# Mutating a nanobody against an oxidoreductase

Target oxidoreductase: MNAVITGASKGIGKAIAEKLAQEGFNVVICARSADALAAAKAAIQQQNPAVTVMAEPVDMGDKAQVLAFAKKIKSTFSSIDILVNNAGIFIPGSIHQEADGLLEKLMAVNVYSAYHLTRELMPLMIQQRNGHIFNMCSTASHSAYPNGGSYGITKHALLGFSKNLRKELVPYNIRVTSVSPGPTLTASWEGFEAPPDRMMPPEDIANIIWAAFSLAKQTVVEEILLRPMLGDI

Starting nanobody (VHH), 116 residues: QVQLVESGGGLVQPRGSLRLSCAASGFIAIVFYMSWYRQAPGKEREMVSTIDLDDDSTNYSDSVKGRFTISRDNAKNTVYLHMNSLKPEDTAVYYCNANSLYRDPWGQGTQVTVSS

Structure prediction before any mutation:
């Protein structure tokens, strides 16, 4: 079985790739930094020496690079069982004051990358009549935040993409799930003073994705919304 | 809560150098960006530099690009602004800011004065 996870050199994406490798998937990952990718590839490979880990440097904000990545995937694998659209960036903003061009930059990475990659891989998945697409949204797909700005717009848009794709792919036996995490611990901070369980571990996101995939094929988890017990920060 | 304390400001000669420090404490795990802003007398507060704490990518305003460097020491939860080739127009109160989706606390500011 083969999985594609975008934005997987660290954080939630890396945790998902590690979990799927543990479960016996060959994994394809991408991120911008070649050095971060090499480290992530090694860490993922350690989860299961028997699987293939393919790592490609890709700027997901560049459509041509997204299309080239899709072509490389299709030339390497004859099937895709899981696609995780996780690539995304957060830049704080305020709609009425943020710099010109911020919306376009965030849309390119957070939305257009998923749109173009999914469209390129979809003919293969339709021919398979099988697969599961996970779209990494956010609680910002559902709620406004003080510094959300254009980021909030892009995460709402990605949720809309996920809902429409779910409807469209019913005839092809392809499942679609949106995943909307709240505060998740994805950076290493020494001297960290927060209570040890205030934020979700990224492994919990990976585990719930695995659980959703592992259900009987007629059962589709359409939306996953999760937060720490104490809620948003 | 996140608390920010700036230090390192002072009086410096033109073309001199100065390093500002911003020590963060409290619930710092929610902070994704650290920024330096400045406010000169009679002017609005303006962005000077930012660092993305996820991947260490940096950004600079055009007025300081090539002269200022932002960096961090993750072990000390501290962000630095190394200022070189200082000019009188760099005279301002410099503020540290932490950004998350949820909150954006500020420090108290540190005065930098470049004499002529």

The site consisted mostly of target loops, including F90 to P92, Y145 to G148, the stretch from P183 to M199, K10, D232 and I233. The nanobody approached it chiefly through its three binding loops, CDR1, CDR2 and CDR3. Numbering is sequential along each chain and follows no antibody scheme.

All structures and binding effects here were computed, not measured. Each variant was compared with the working design, the best one up to that point.

## I to Y at position 30, S to H at position 100

This pair of mutations reduced predicted binding. In CDR1, I30 had rested against target M199 and I233, while S100 in CDR3 had hydrogen-bonded through backbone to target N147. The variant could not be placed reliably. Both new side chains were bulkier, so crowding at either position was possible.

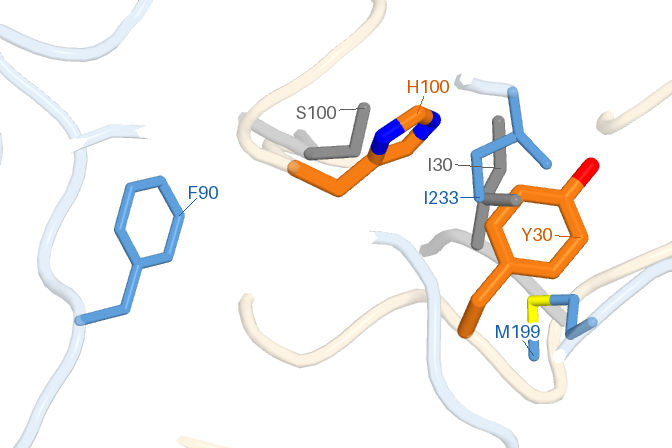
I to Y at position 30 and S to H at position 100 near target F90, M199 and I233, with old side chains gray, new ones orange and target residues blue. The close-ups each come from a single predicted structure, whose polar contacts are dashed; a bond that most other predictions lack is treated as absent in the text.

## F to Y at position 27, A to S at 29, L to D at 53, S to R at 100

This variant was also predicted to bind worse, and its position on the target was uncertain. Binder F27 had lain against target A194, R198, M199 and I233, and binder L53 against target W189. Added polarity may have weakened this packing, but no single mutation could be blamed.

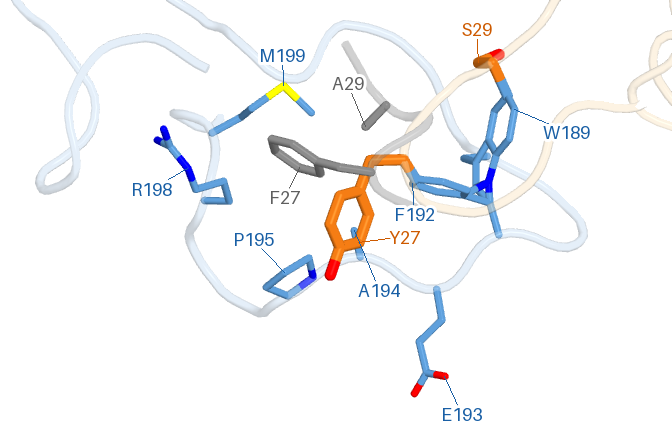
F to Y at position 27 and A to S at 29 near target W189, F192, A194, R198 and M199.

## N to M at position 99

Methionine here improved predicted binding and entered the working design. In CDR3, N99 had touched target P92, and M99 reached target N147 as well. A longer, flexible, nonpolar side chain probably fitted against the proline ring better than an amide.

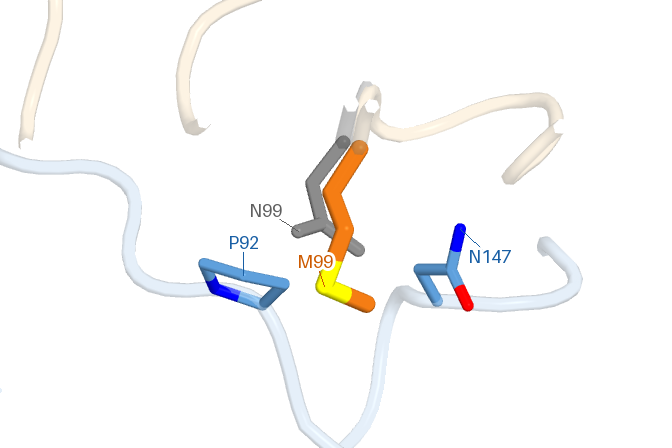
N to M at position 99 beside target P92 and N147.

## Y to L at position 33

Predicted binding was essentially unchanged, and the mutation was not kept. Y33 in CDR1 had contacted target F90, I91 and P92 and hydrogen-bonded to the F90 backbone. Leucine retained only P92, suggesting that the other contacts contributed little overall.

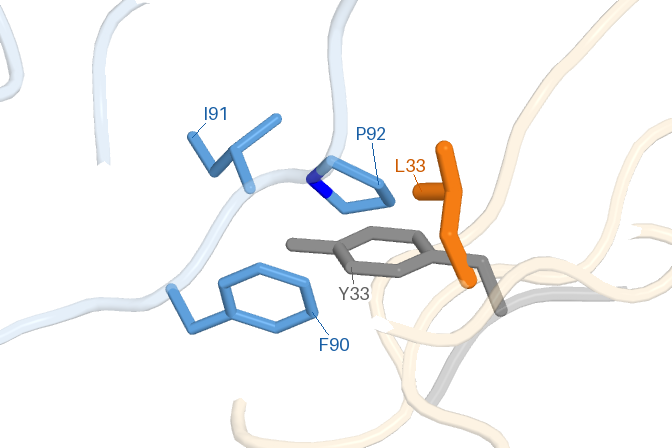
Y to L at position 33 beside target F90, I91 and P92.

## M to L at position 99

With leucine, the nanobody was predicted to bind worse, so M99 stayed. L99 still met target P92 and N147, but binder Y33 lost its packing against target F90. Hydrophobicity alone seemed insufficient, and methionine's unbranched shape may have mattered.

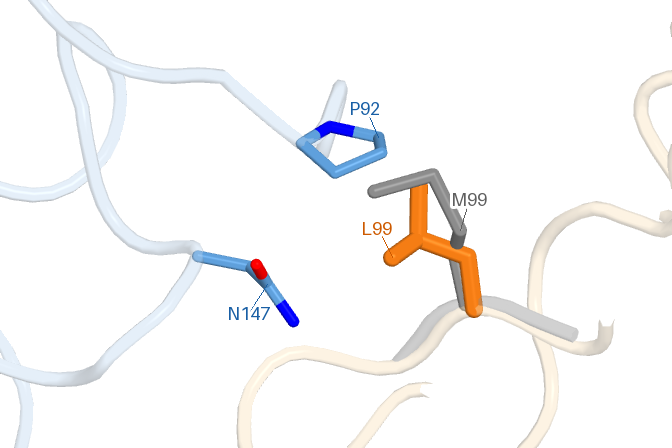
M to L at position 99 beside target P92 and N147.

## S to P at position 100, R to K at position 103

Predicted binding fell sharply, leaving no dependable model of the complex. Both original CDR3 residues had formed backbone hydrogen bonds with target N147. Proline restricts the backbone and lacks an amide hydrogen, which could have disturbed this arrangement, though its effect was not separated from lysine's.

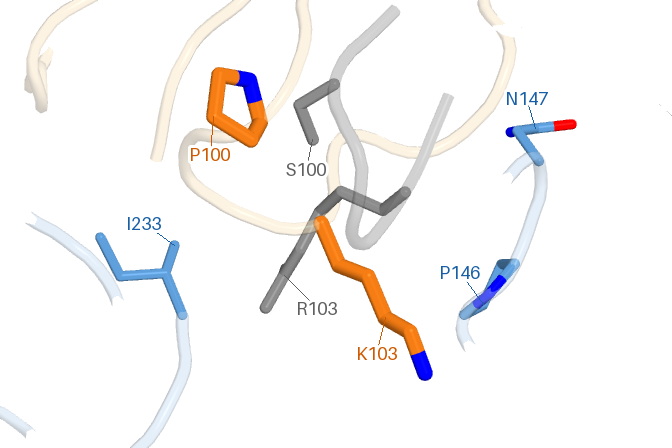
S to P at position 100 and R to K at 103 near target P146, N147 and I233.

## Y to F at position 102

Removing this CDR3 hydroxyl reduced predicted binding. Like tyrosine, phenylalanine sat against target Y145, P183, D232 and I233, so the contacts did not explain the loss. The position may have preferred a larger or partly polar aromatic group.

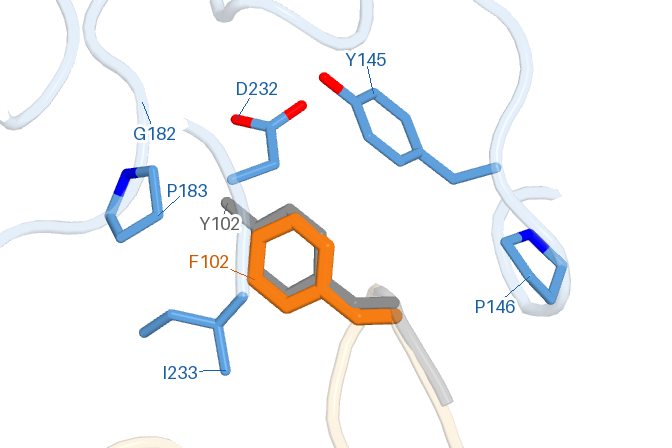
Y to F at position 102 among target Y145, P183, D232 and I233.

## F to Y at position 27, I to A at 30, D to Y at 54, S to D at 100

Together these mutations left predicted binding about the same, and none was retained. Binder Y27 kept target P195 and exchanged A194 for R198, while binder A30 kept target M199 but lost I233. In CDR2, Y54 replaced a salt bridge to target K10 with packing and a backbone hydrogen bond. Binder D100 preserved the bond to target N147. Gains and losses may have cancelled.

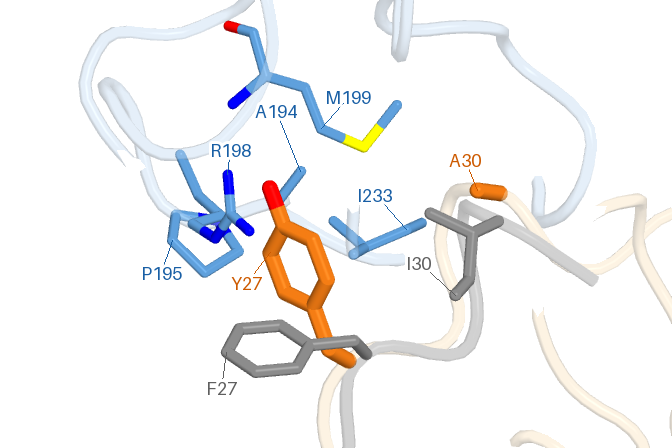
F to Y at position 27 and I to A at 30 near target A194, P195, R198, M199 and I233.

## S to T at position 100

This variant was predicted to bind far worse. Serine had supported a backbone hydrogen bond to target N147, whereas threonine gave no trustworthy binding arrangement. Since aspartate had been tolerated in combination, branching right next to the backbone was a likelier problem than size alone.

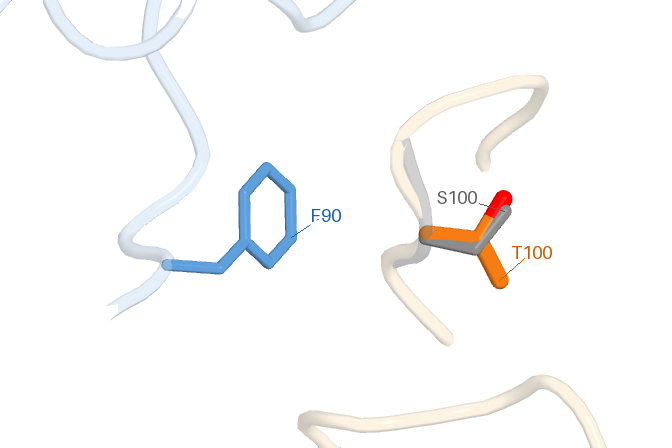
S to T at position 100 near target F90.

## Y to W at position 102, D to S at position 104

Predicted binding improved, and both CDR3 mutations joined the working design. W102 presented a larger ring to the same target residues, Y145, P183, D232 and I233. S104 hydrogen-bonded to target N147, which aspartate had only grazed. Elsewhere, binder A29 gained target A194 and binder R103 gained target I233, while binder I28 and N77 left target W189. Either mutation, or both, could have supplied the benefit.

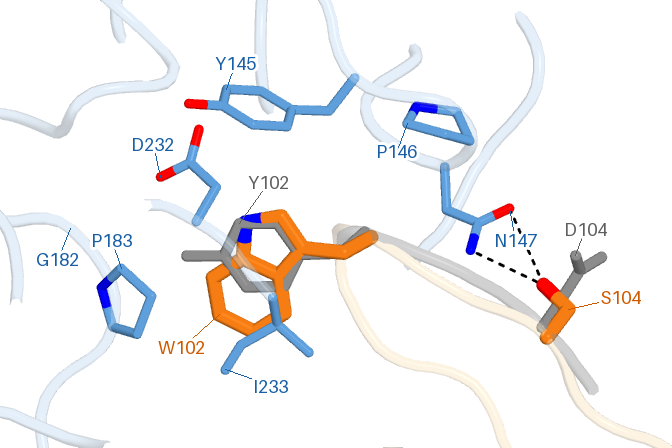
Y to W at position 102 and D to S at 104 near target Y145, N147, P183, D232 and I233.

## A to I at position 29, Y to S at 33, L to S at 53, M to L at 99

This combination greatly reduced predicted binding, and the fit became unreliable. The original residues had touched target A194, I91, P92, W189 and N147. Leucine at binder position 99 had already been unfavorable alone, but the share of each mutation remained unknown.

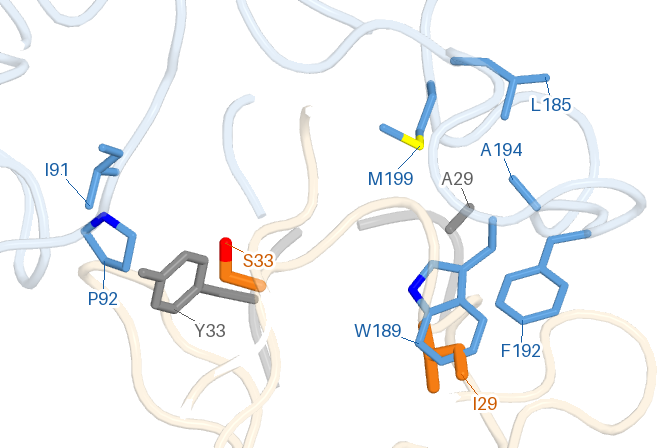
A to I at position 29 and Y to S at 33, with the variant laid onto the earlier pose near target I91, P92, W189 and A194.

## A to I at position 29, I to L at position 30

These CDR1 mutations lowered predicted binding. The nanobody shifted: I29 lost alanine's contact with target A194, and L30 met target A187 instead of M199 and I233. Binder L101 gained target A140, but binder F27 lost target P195, R198 and M199. Altered side-chain shapes may have unseated the loop.

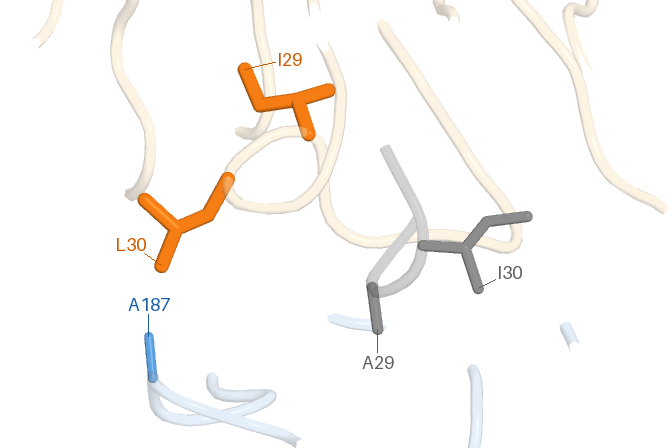
A to I at position 29 and I to L at 30 near target A187, with the old binder laid onto the new pose.

## L to D at position 53

Aspartate in this CDR2 position was predicted to bind worse. It traded leucine's packing on target W189 for hydrogen bonds to target S188 and W189, and binder A29 lost target A194. The new bonds probably did not repay the cost of stripping water from a charge and giving up nonpolar contact.

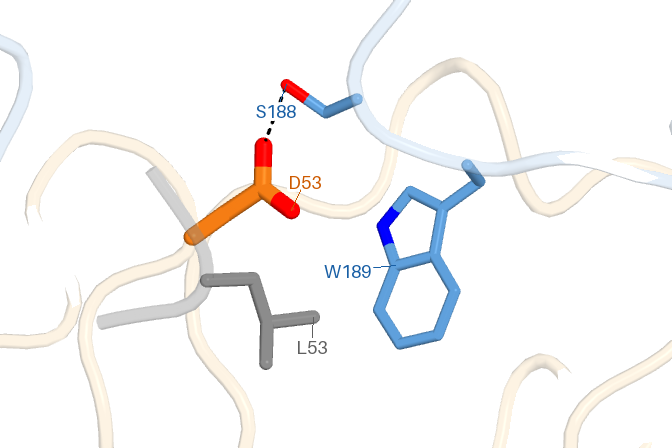
L to D at position 53 beside target S188 and W189.

## G to L at position 26, V to F at 31, F to Y at 32, Y to S at 33

Predicted binding improved greatly, and all four CDR1 mutations were kept. The nanobody settled differently, with Y32 extending from target F90 onto I91 and P92, formerly contacted by binder Y33. Binder L26 only brushed target I233, and F31 and S33 had no lasting contacts. The unmutated binder F27 gained target L185, A187 and W189 while leaving P195, R198 and I233. The benefit may have come from this repacking, and could not be assigned to one mutation.

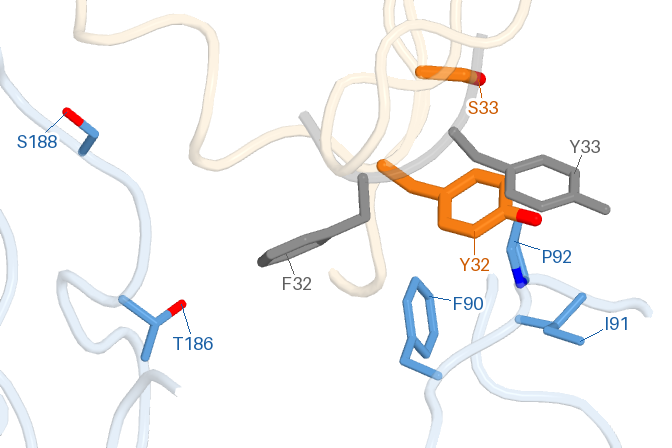
F to Y at position 32 and Y to S at 33 near target F90, I91 and P92.

## The resulting design and the target's preferences

That variant was the best overall, with a confidently modelled interface and far better predicted binding than the start.

Final sequence: QVQLVESGGGLVQPRGSLRLSCAASLFIAIFYSMSWYRQAPGKEREMVSTIDLDDDSTNYSDSVKGRFTISRDNAKNTVYLHMNSLKPEDTAVYYCNAMSLWRSPWGQGTQVTVSS

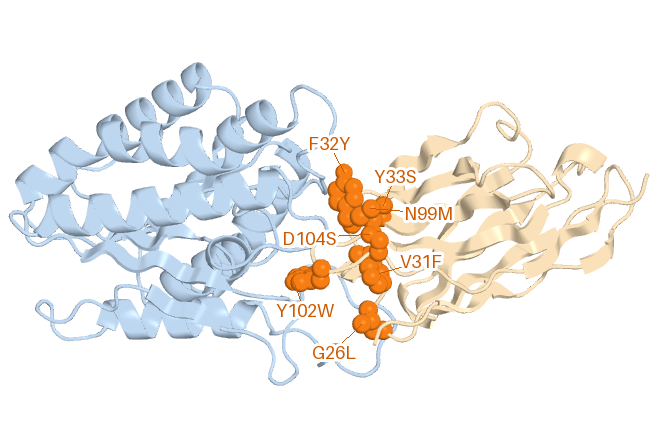
The final complex, with the target pale blue, the binder pale orange and side chains that differ from the start as orange spheres.

In CDR1, the predictions favored nonpolar and aromatic packing: F27 against target L185, A187, W189, F192, P196 and M199, I30 against target M199 and I233, and Y32 across target F90 to P92. Binder position 33 did not need a ring. In CDR2, D54 paired with target K10, though that salt bridge did not appear essential.

In CDR3, they favored flexible M99 against target P92, small S100, and a large aromatic with a polar group at 102, facing target Y145, P183, D232 and I233. Binder L101 packed against target F90, Y145 and Y151, and R103 held target I233. Binder S100, L101 and S104 hydrogen-bonded to target N147.

The predictions argued against aspartate at binder position 53, leucine at 99, phenylalanine at 102 and especially threonine at 100. Isoleucine at 29 and histidine, arginine or proline at 100 also deserved caution, although they were tried only in combinations.